Changing a minibinder against a Pelagicoccus phosphoesterase

The target was a phosphoesterase from Pelagicoccus, or possibly one domain of it.

Target sequence: MSRKIAVISDTHGKVPERLLTHLSKADEIWHLGDVTQPHVLIPIQNLGRPLVVVKGNCDPYGSWPEIRDLEREGFRFRLQHHPPYAFLENTTAILYGHLHQPLDDSEHGLRALNPGAVTGPRHGSAASFAWLTFPEAGKWDWQVEPL

Starting minibinder sequence: MEEELKKMLKENVEEFKIEEGTLMMKLKKEKIEELKEKIKKYLKMKGQPAFFDIDEENNILKLETSAKMLYFFNQVLSQ

Predicted complex (target, then binder):
């Protein structure tokens, strides 16, 4: 079975029950920052899945790393809260939050992906997160999931 | 419209930096509103987010936008 990663961002102190239901199906969980109140992660931690968190602008100073580089299934991902602005070598995609809307910037060799915000979506978007999956060897997929 | 914006950026921006997702552009002259409106129109045309703030005292225009647009501005302003 292929690995299924839930990518969430901008929870801002709220983890809705509907989100937890989705996360229970994930093999691991990546949080792109703005947790705000760290205790709200406890229900997610209780799922027993690997959890990676990067620091957002609303998070306590010194809480989590600002950048994480992860490799899964031969693909390399950089996790950060703020949008990138320059090309990054040897990276499949850069995952970011902050803007509270899902975005997929795949021009000029830059692949930058935003899962949207769990709380407080903007620009008419729904609250959302994303599934990062690997349907077969040498392939990866990104699917925004409305909440 | 893109070429006109590139020219205006190169001619009017004295220095810039990008920190925590915010592009900060210090202008040579008091043309903040003119530049802001050009950027706003361009980003609207491209369907991209734009959040502006102005530091009038220091003649700085601040912009939050998508990765795609930050890449564009960084490329243009770095030349």
């Amino acid at each position: 079975m292929s690995r299924k990663i839930a990518v969430i961002s901008d929870t801002h102190g709220k983890v809705p029950e509907r989100l937890l239901t989705h996360l229970s199906k994930a093999d691991e969980i990546w949080h792109l920052g703005d947790v705000t109140q760290p205790h709200v992660l406890i229900p997610i931690q209780n799922l027993g899945r690997p959890l990676v968190v990067v620091k957002g602008n609303c998070d306590p100073y010194g809480s989590w790393p600002e950048i994480r580089d992860l490799e899964r299934e031969g693909f390399r991902f950089r996790l950060q809260h703020h949008p990138p602005y320059a090309f990054l070598e040897n990276t499949t995609a850069i995952l970011y939050g902050h803007l509270h809307q899902p975005l997929d910037d795949s021009e000029h060799g830059l692949r930058a992906l935003n899962p949207g915000a769990v709380t407080g979506p903007r620009h008419g978007s729904a609250a959302s997160f994303a599934w990062l999956t690997f349907p077969e060897a040498g392939k990866w997929d990104w699917q925004v999931e409305p909440l | 419209m893109e070429e006109e914006l590139k020219k205006m950026l190169k001619e009017n921006v004295e220095e810039f930096k990008i920190e925590e997702g915010t592009l900060m552009m210090k202008l040579k002259k008091e043309k903040i509103e003119e530049l802001k409106e050009k950027i706003k129109k361009y980003l609207k045309m491209k369907g991209q987010p734009a959040f502006f703030d102005i530091d009038e005292e220091n003649n700085i225009l601040k912009l939050e936008t998508s990765a795609k647009m930050l890449y564009f501005f960084n490329q243009v302003l770095s030349q």

Every structure and binding outcome here was predicted, and none was measured.

The first round made I18V in the binder's first strand and E20D in the following loop. Predicted binding was essentially unchanged from the reference, meaning the leading design at the time, here the starting one. Both changes shortened a side chain but kept its character. V18 still lay against target Y85, and D20 kept its contact and backbone hydrogen bond with target H82. Neither change was kept.

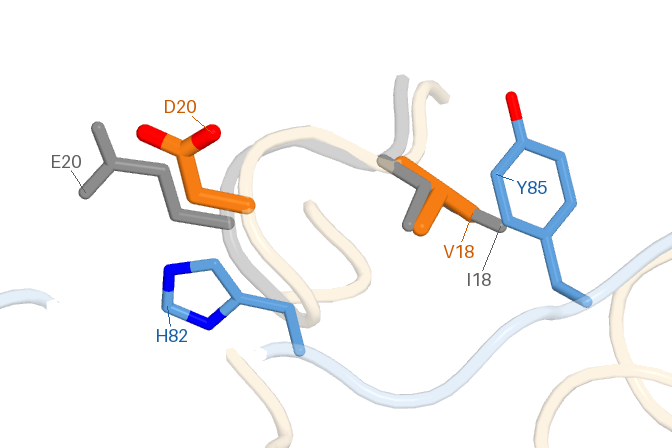
E20D and I18V near target H82 and Y85, with old side chains gray, new ones orange and target residues blue. The close-ups each come from a single predicted structure, whose polar contacts are dashed; some don't hold up in repeat predictions, and the text doesn't count them.

Round two combined Q48K, in a binder loop, with K68F, in the third helix. The pair outperformed the reference in silico. Q48 had only grazed target D105, whereas the positively charged K48 formed a salt bridge with it. K68 had rested against D105 alone, but the phenylalanine ring also reached target S106, E107, L110 and A112. Charge pairing and nonpolar burial could both have helped. The two changes entered the reference together.

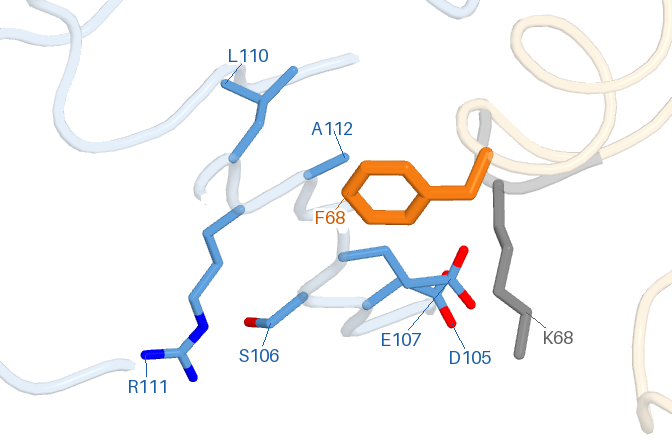
K68F with target D105, S106, E107, L110, R111 and A112.

In round three, the loop change E20N came with A67G in the third helix. Predicted affinity was far lower. N20 made hydrogen bonds to target H82 and H98, but where A67 had sat against target P84 and Y96, glycine only skimmed the surface. Binder L70 also lost target P83. Glycine removes a methyl group and tends to loosen helices, a plausible but unisolated cause. The reference stood.

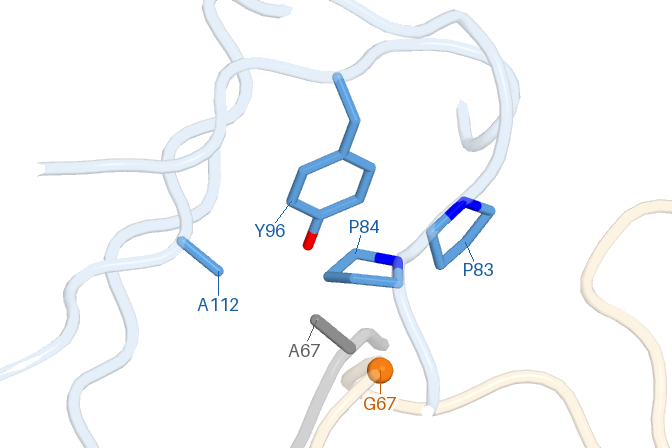
A67G with target P83, P84, Y96 and A112.

Round four made A67Y alone, which was predicted to stabilize the complex. Tyrosine kept alanine's contacts and extended to target Y85, A86, I94, L110 and A112. It hydrogen-bonded to the backbone of target A86 and L88, while its own backbone bonded to target Y96. Binder E64 also gained a salt bridge with target R122. The ring apparently filled a largely nonpolar pocket, with its hydroxyl finding polar partners. Y67 joined the reference.

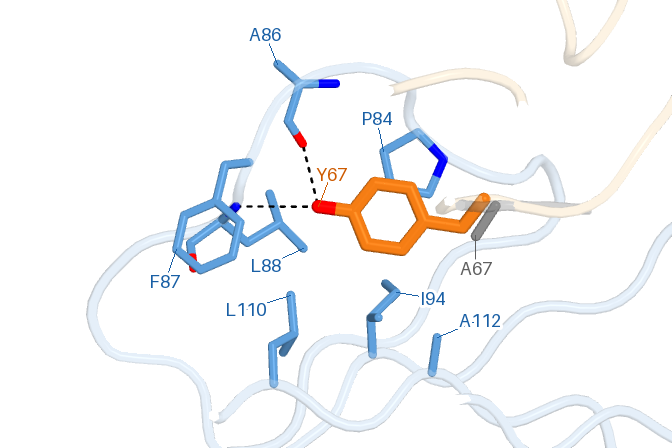
A67Y with target P84, A86, F87, L88, I94, L110 and A112.

Round five paired G21S, in a loop, with N74Q, in the third helix. The calculation strongly disfavored them. Serine turned glycine's faint contact with target H82 and P83 into closer packing, adding a hydrogen bond to H82. However, the longer Q74 largely lost asparagine's contact with target Y85, and binder L70 lost Y85 too. A new hydrogen bond may not make up for disturbed packing nearby. Both changes were dropped.

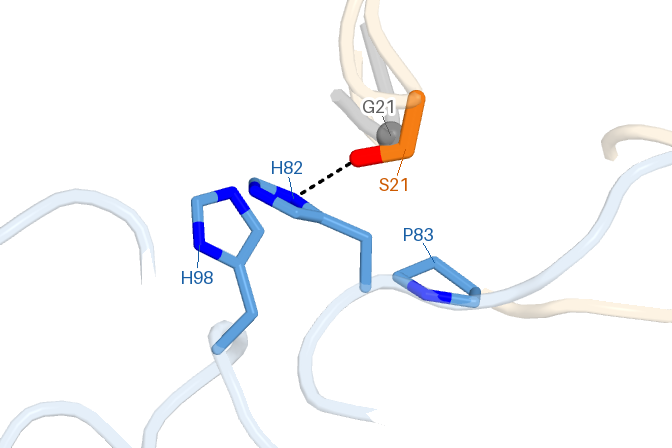
G21S with target H82, P83 and H98.

Round six tried N12G in the first helix and L27V in the second strand, and predicted affinity stayed about level. Neither position consistently touched the target before or after, which probably explains the tolerance. Neither change was carried forward.

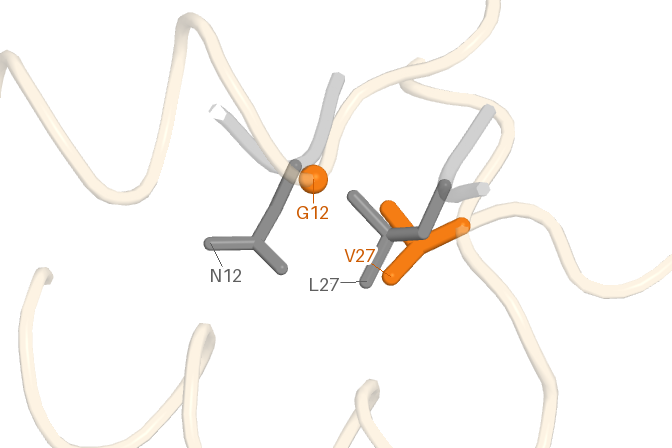
N12G and L27V, with no target residue near enough to draw.

Round seven made S66A, just before the third helix. The calculation was indifferent to it. Alanine, like serine, only brushed target Y96, L99, L103 and D105, so the hydroxyl seemed dispensable. The salt bridge from binder E64 to target R122 disappeared without evident cost. The reference kept serine.

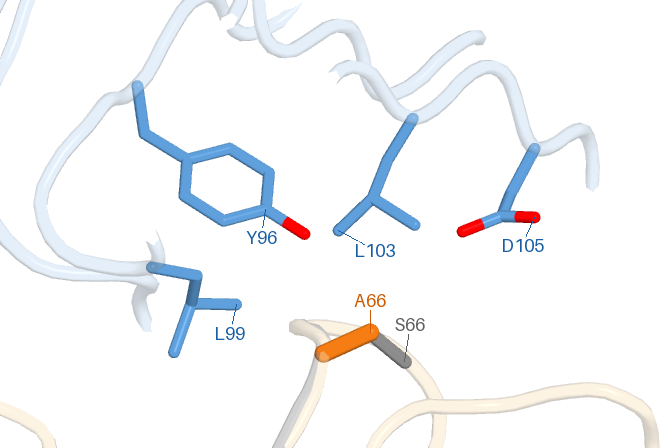
S66A with target Y96, L99, L103 and D105.

Round eight brought I18T in the first strand and P49A in a loop. This variant underperformed in silico. T18 still met target Y85, but A49 gave up proline's packing against target Q101 and L103, retaining only glancing contacts. Losing proline's surface and rigidity may have mattered, as may placing a more polar threonine against an aromatic ring. Both were discarded.

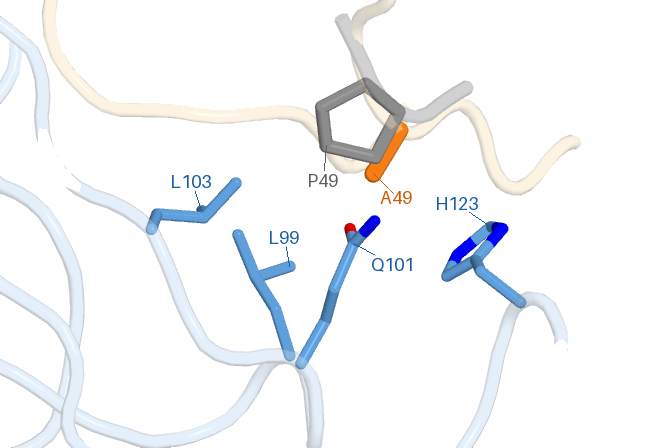
P49A with target L99, Q101, L103 and H123.

Round nine made Y67E in the third helix, and predicted binding was sharply reduced. The variant could not be placed reliably on the target, so its contacts were unknown. Glutamate probably suited the pocket poorly, since burying a charge beside target P84, I94 and A112 would be costly. Tyrosine stayed.

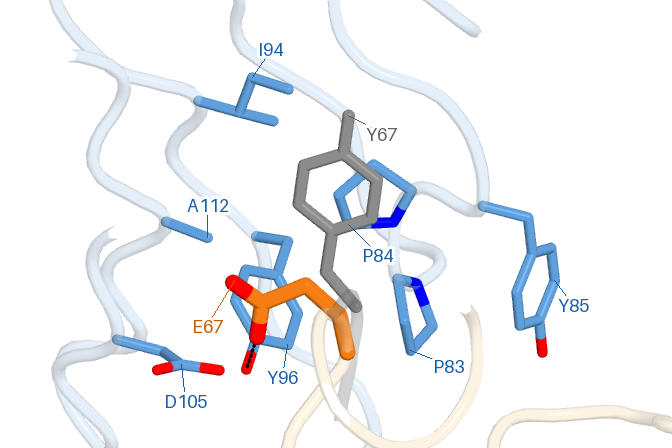
Y67E with target P83, P84, Y85, I94, Y96, D105 and A112.

Round ten combined E64D, in the fourth strand, with N74D, in the third helix. Together they were predicted to destabilize the complex severely, and no dependable binding arrangement emerged. E64 had hydrogen-bonded to target H98 and paired with target R122, partners a shorter aspartate might not reach. D74 would have put a charge where neutral asparagine met target Y85. Either could have been responsible, and neither was kept.

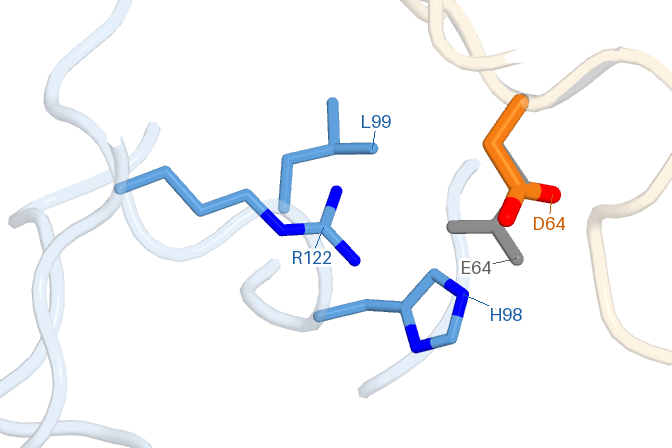
E64D laid onto the earlier design's pose, with target H98, L99 and R122.

In round eleven, the loop change E20F accompanied Y67N. The pair greatly underperformed in silico, again leaving the binder's position uncertain. Asparagine is small and polar, and probably could not replace tyrosine's ring in the pocket. A bulky F20 might also have crowded target H82, which E20 had touched. The reference was retained.

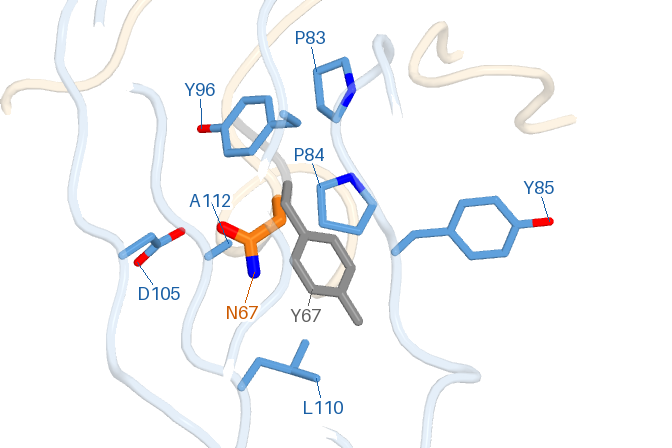
Y67N with target P83, P84, Y85, Y96, D105, L110 and A112.

Round twelve tested S66Y alone. Predicted affinity fell steeply, and the modelled complex was too uncertain to read contacts from. Serine had sat lightly among target P83, Y96, L99, L103 and D105. Since alanine had been tolerated here, a likely explanation was that this gap had room only for a small side chain. The change was rejected.

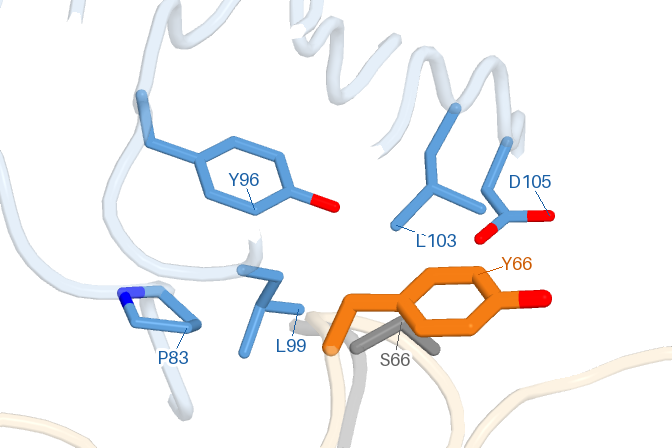
S66Y with target P83, Y96, L99, L103 and D105.

Round thirteen made I18A and Y67M, which were heavily disfavored by the calculation. A18 still touched target Y85. Methionine kept contact with target P84, I94, Y96 and A112, but lost Y85, A86, L110 and the hydrogen bonds to the target backbone. Nonpolar character alone therefore seemed insufficient at position 67, although the smaller residue at 18 may have shared the blame. Neither change was adopted.

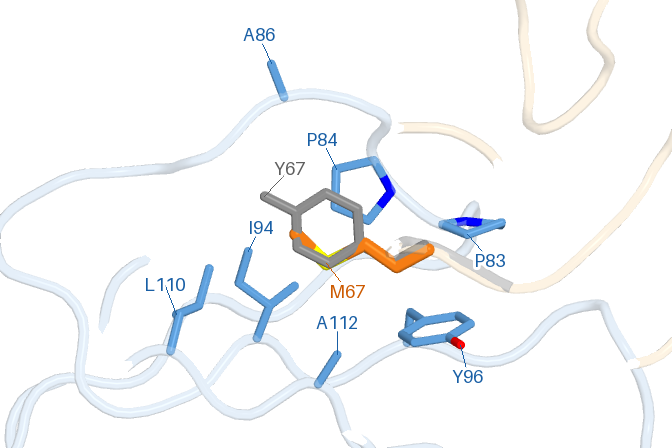
Y67M with target P83, P84, A86, I94, Y96, L110 and A112.

Round fourteen paired F51E, in the third strand, with the reversion F68K. Predicted binding was reduced. F51 had lain against target L99 and R122, whereas E51 met target H123 instead. K68 retreated from the broad patch covered by phenylalanine to target D105 alone, and binder Y67 lost its hydrogen bonds to the target backbone. This suggested that F68 helped seat its neighbor, though the changes were not separated. Both phenylalanines stayed.

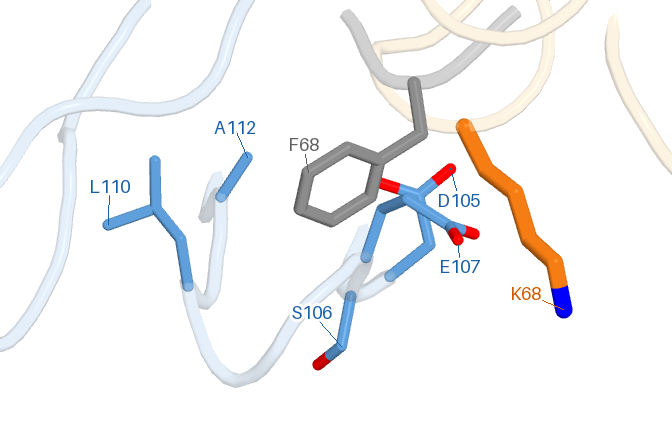
F68K with target D105, S106, E107, L110 and A112.

Round fifteen made F51R and, in the third helix, Y71H. The variant performed about as well as the reference in silico. Y71 had covered target Y85, A86 and F87, while histidine kept F87 and hydrogen-bonded to the Y85 backbone. R51 brought a positive charge near target R122, and binder E64 lost its hydrogen bond and salt bridge. The contacts did not clearly explain why this cost so little. The reference remained as it was.

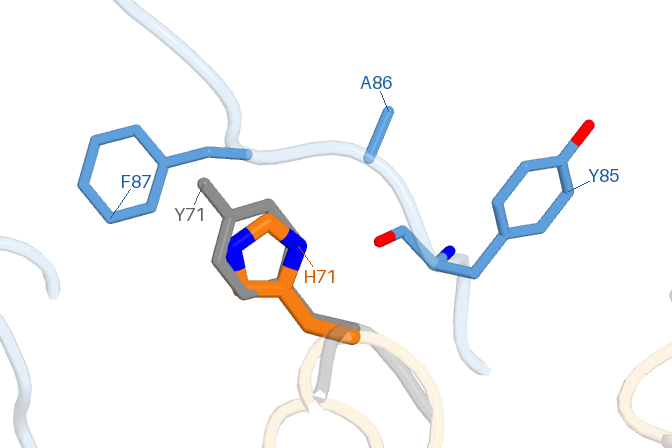
Y71H with target Y85, A86 and F87.

Round sixteen reversed a charge in the second helix with K44E, leaving predicted binding much the same. Neither side chain had any lasting contact with the target, so the charge probably mattered little. The change was not kept.

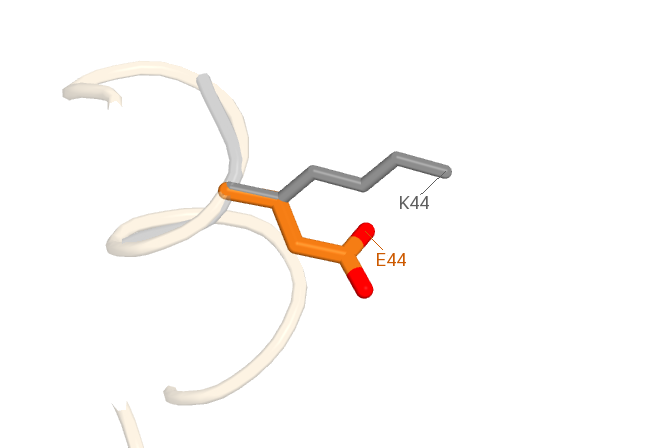
K44E, with no target residue near enough to draw.

The best design overall was the reference from round four, carrying Q48K, A67Y and K68F. It far outperformed the starting design in silico, and its interface was predicted with confidence.

Final sequence: MEEELKKMLKENVEEFKIEEGTLMMKLKKEKIEELKEKIKKYLKMKGKPAFFDIDEENNILKLETSYFMLYFFNQVLSQ

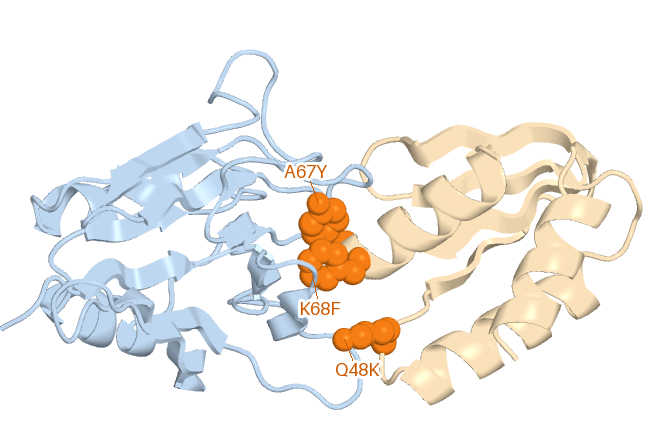
The whole final complex, with the target pale blue, the binder pale orange and side chains differing from the start as orange spheres.

Against this target, the predictions favored an interface built around the binder's third helix. The clearest preference was for tyrosine at binder position 67, filling the pocket around target P84, I94, Y96, L110 and A112 and hydrogen-bonding to the backbone of A86 and L88. Phenylalanine at binder 68, spread over the adjacent patch, and lysine at 48, paired with target D105, were favored together. Supporting contacts came from binder I18, L70, Y71 and N74 around target Y85, P49 against target Q101 and L103, and E64 near target H98 and R122. Binder positions 51 and 71 showed some latitude, and 12, 27 and 44 mattered little.

The calculations argued against bulk at binder position 66, where serine or alanine fitted, and against glutamate at 67. Less certainly, because these came in pairs, they disfavored glycine, asparagine or methionine at 67, a return to lysine at 68, shortening E64, and replacing P49 or N74.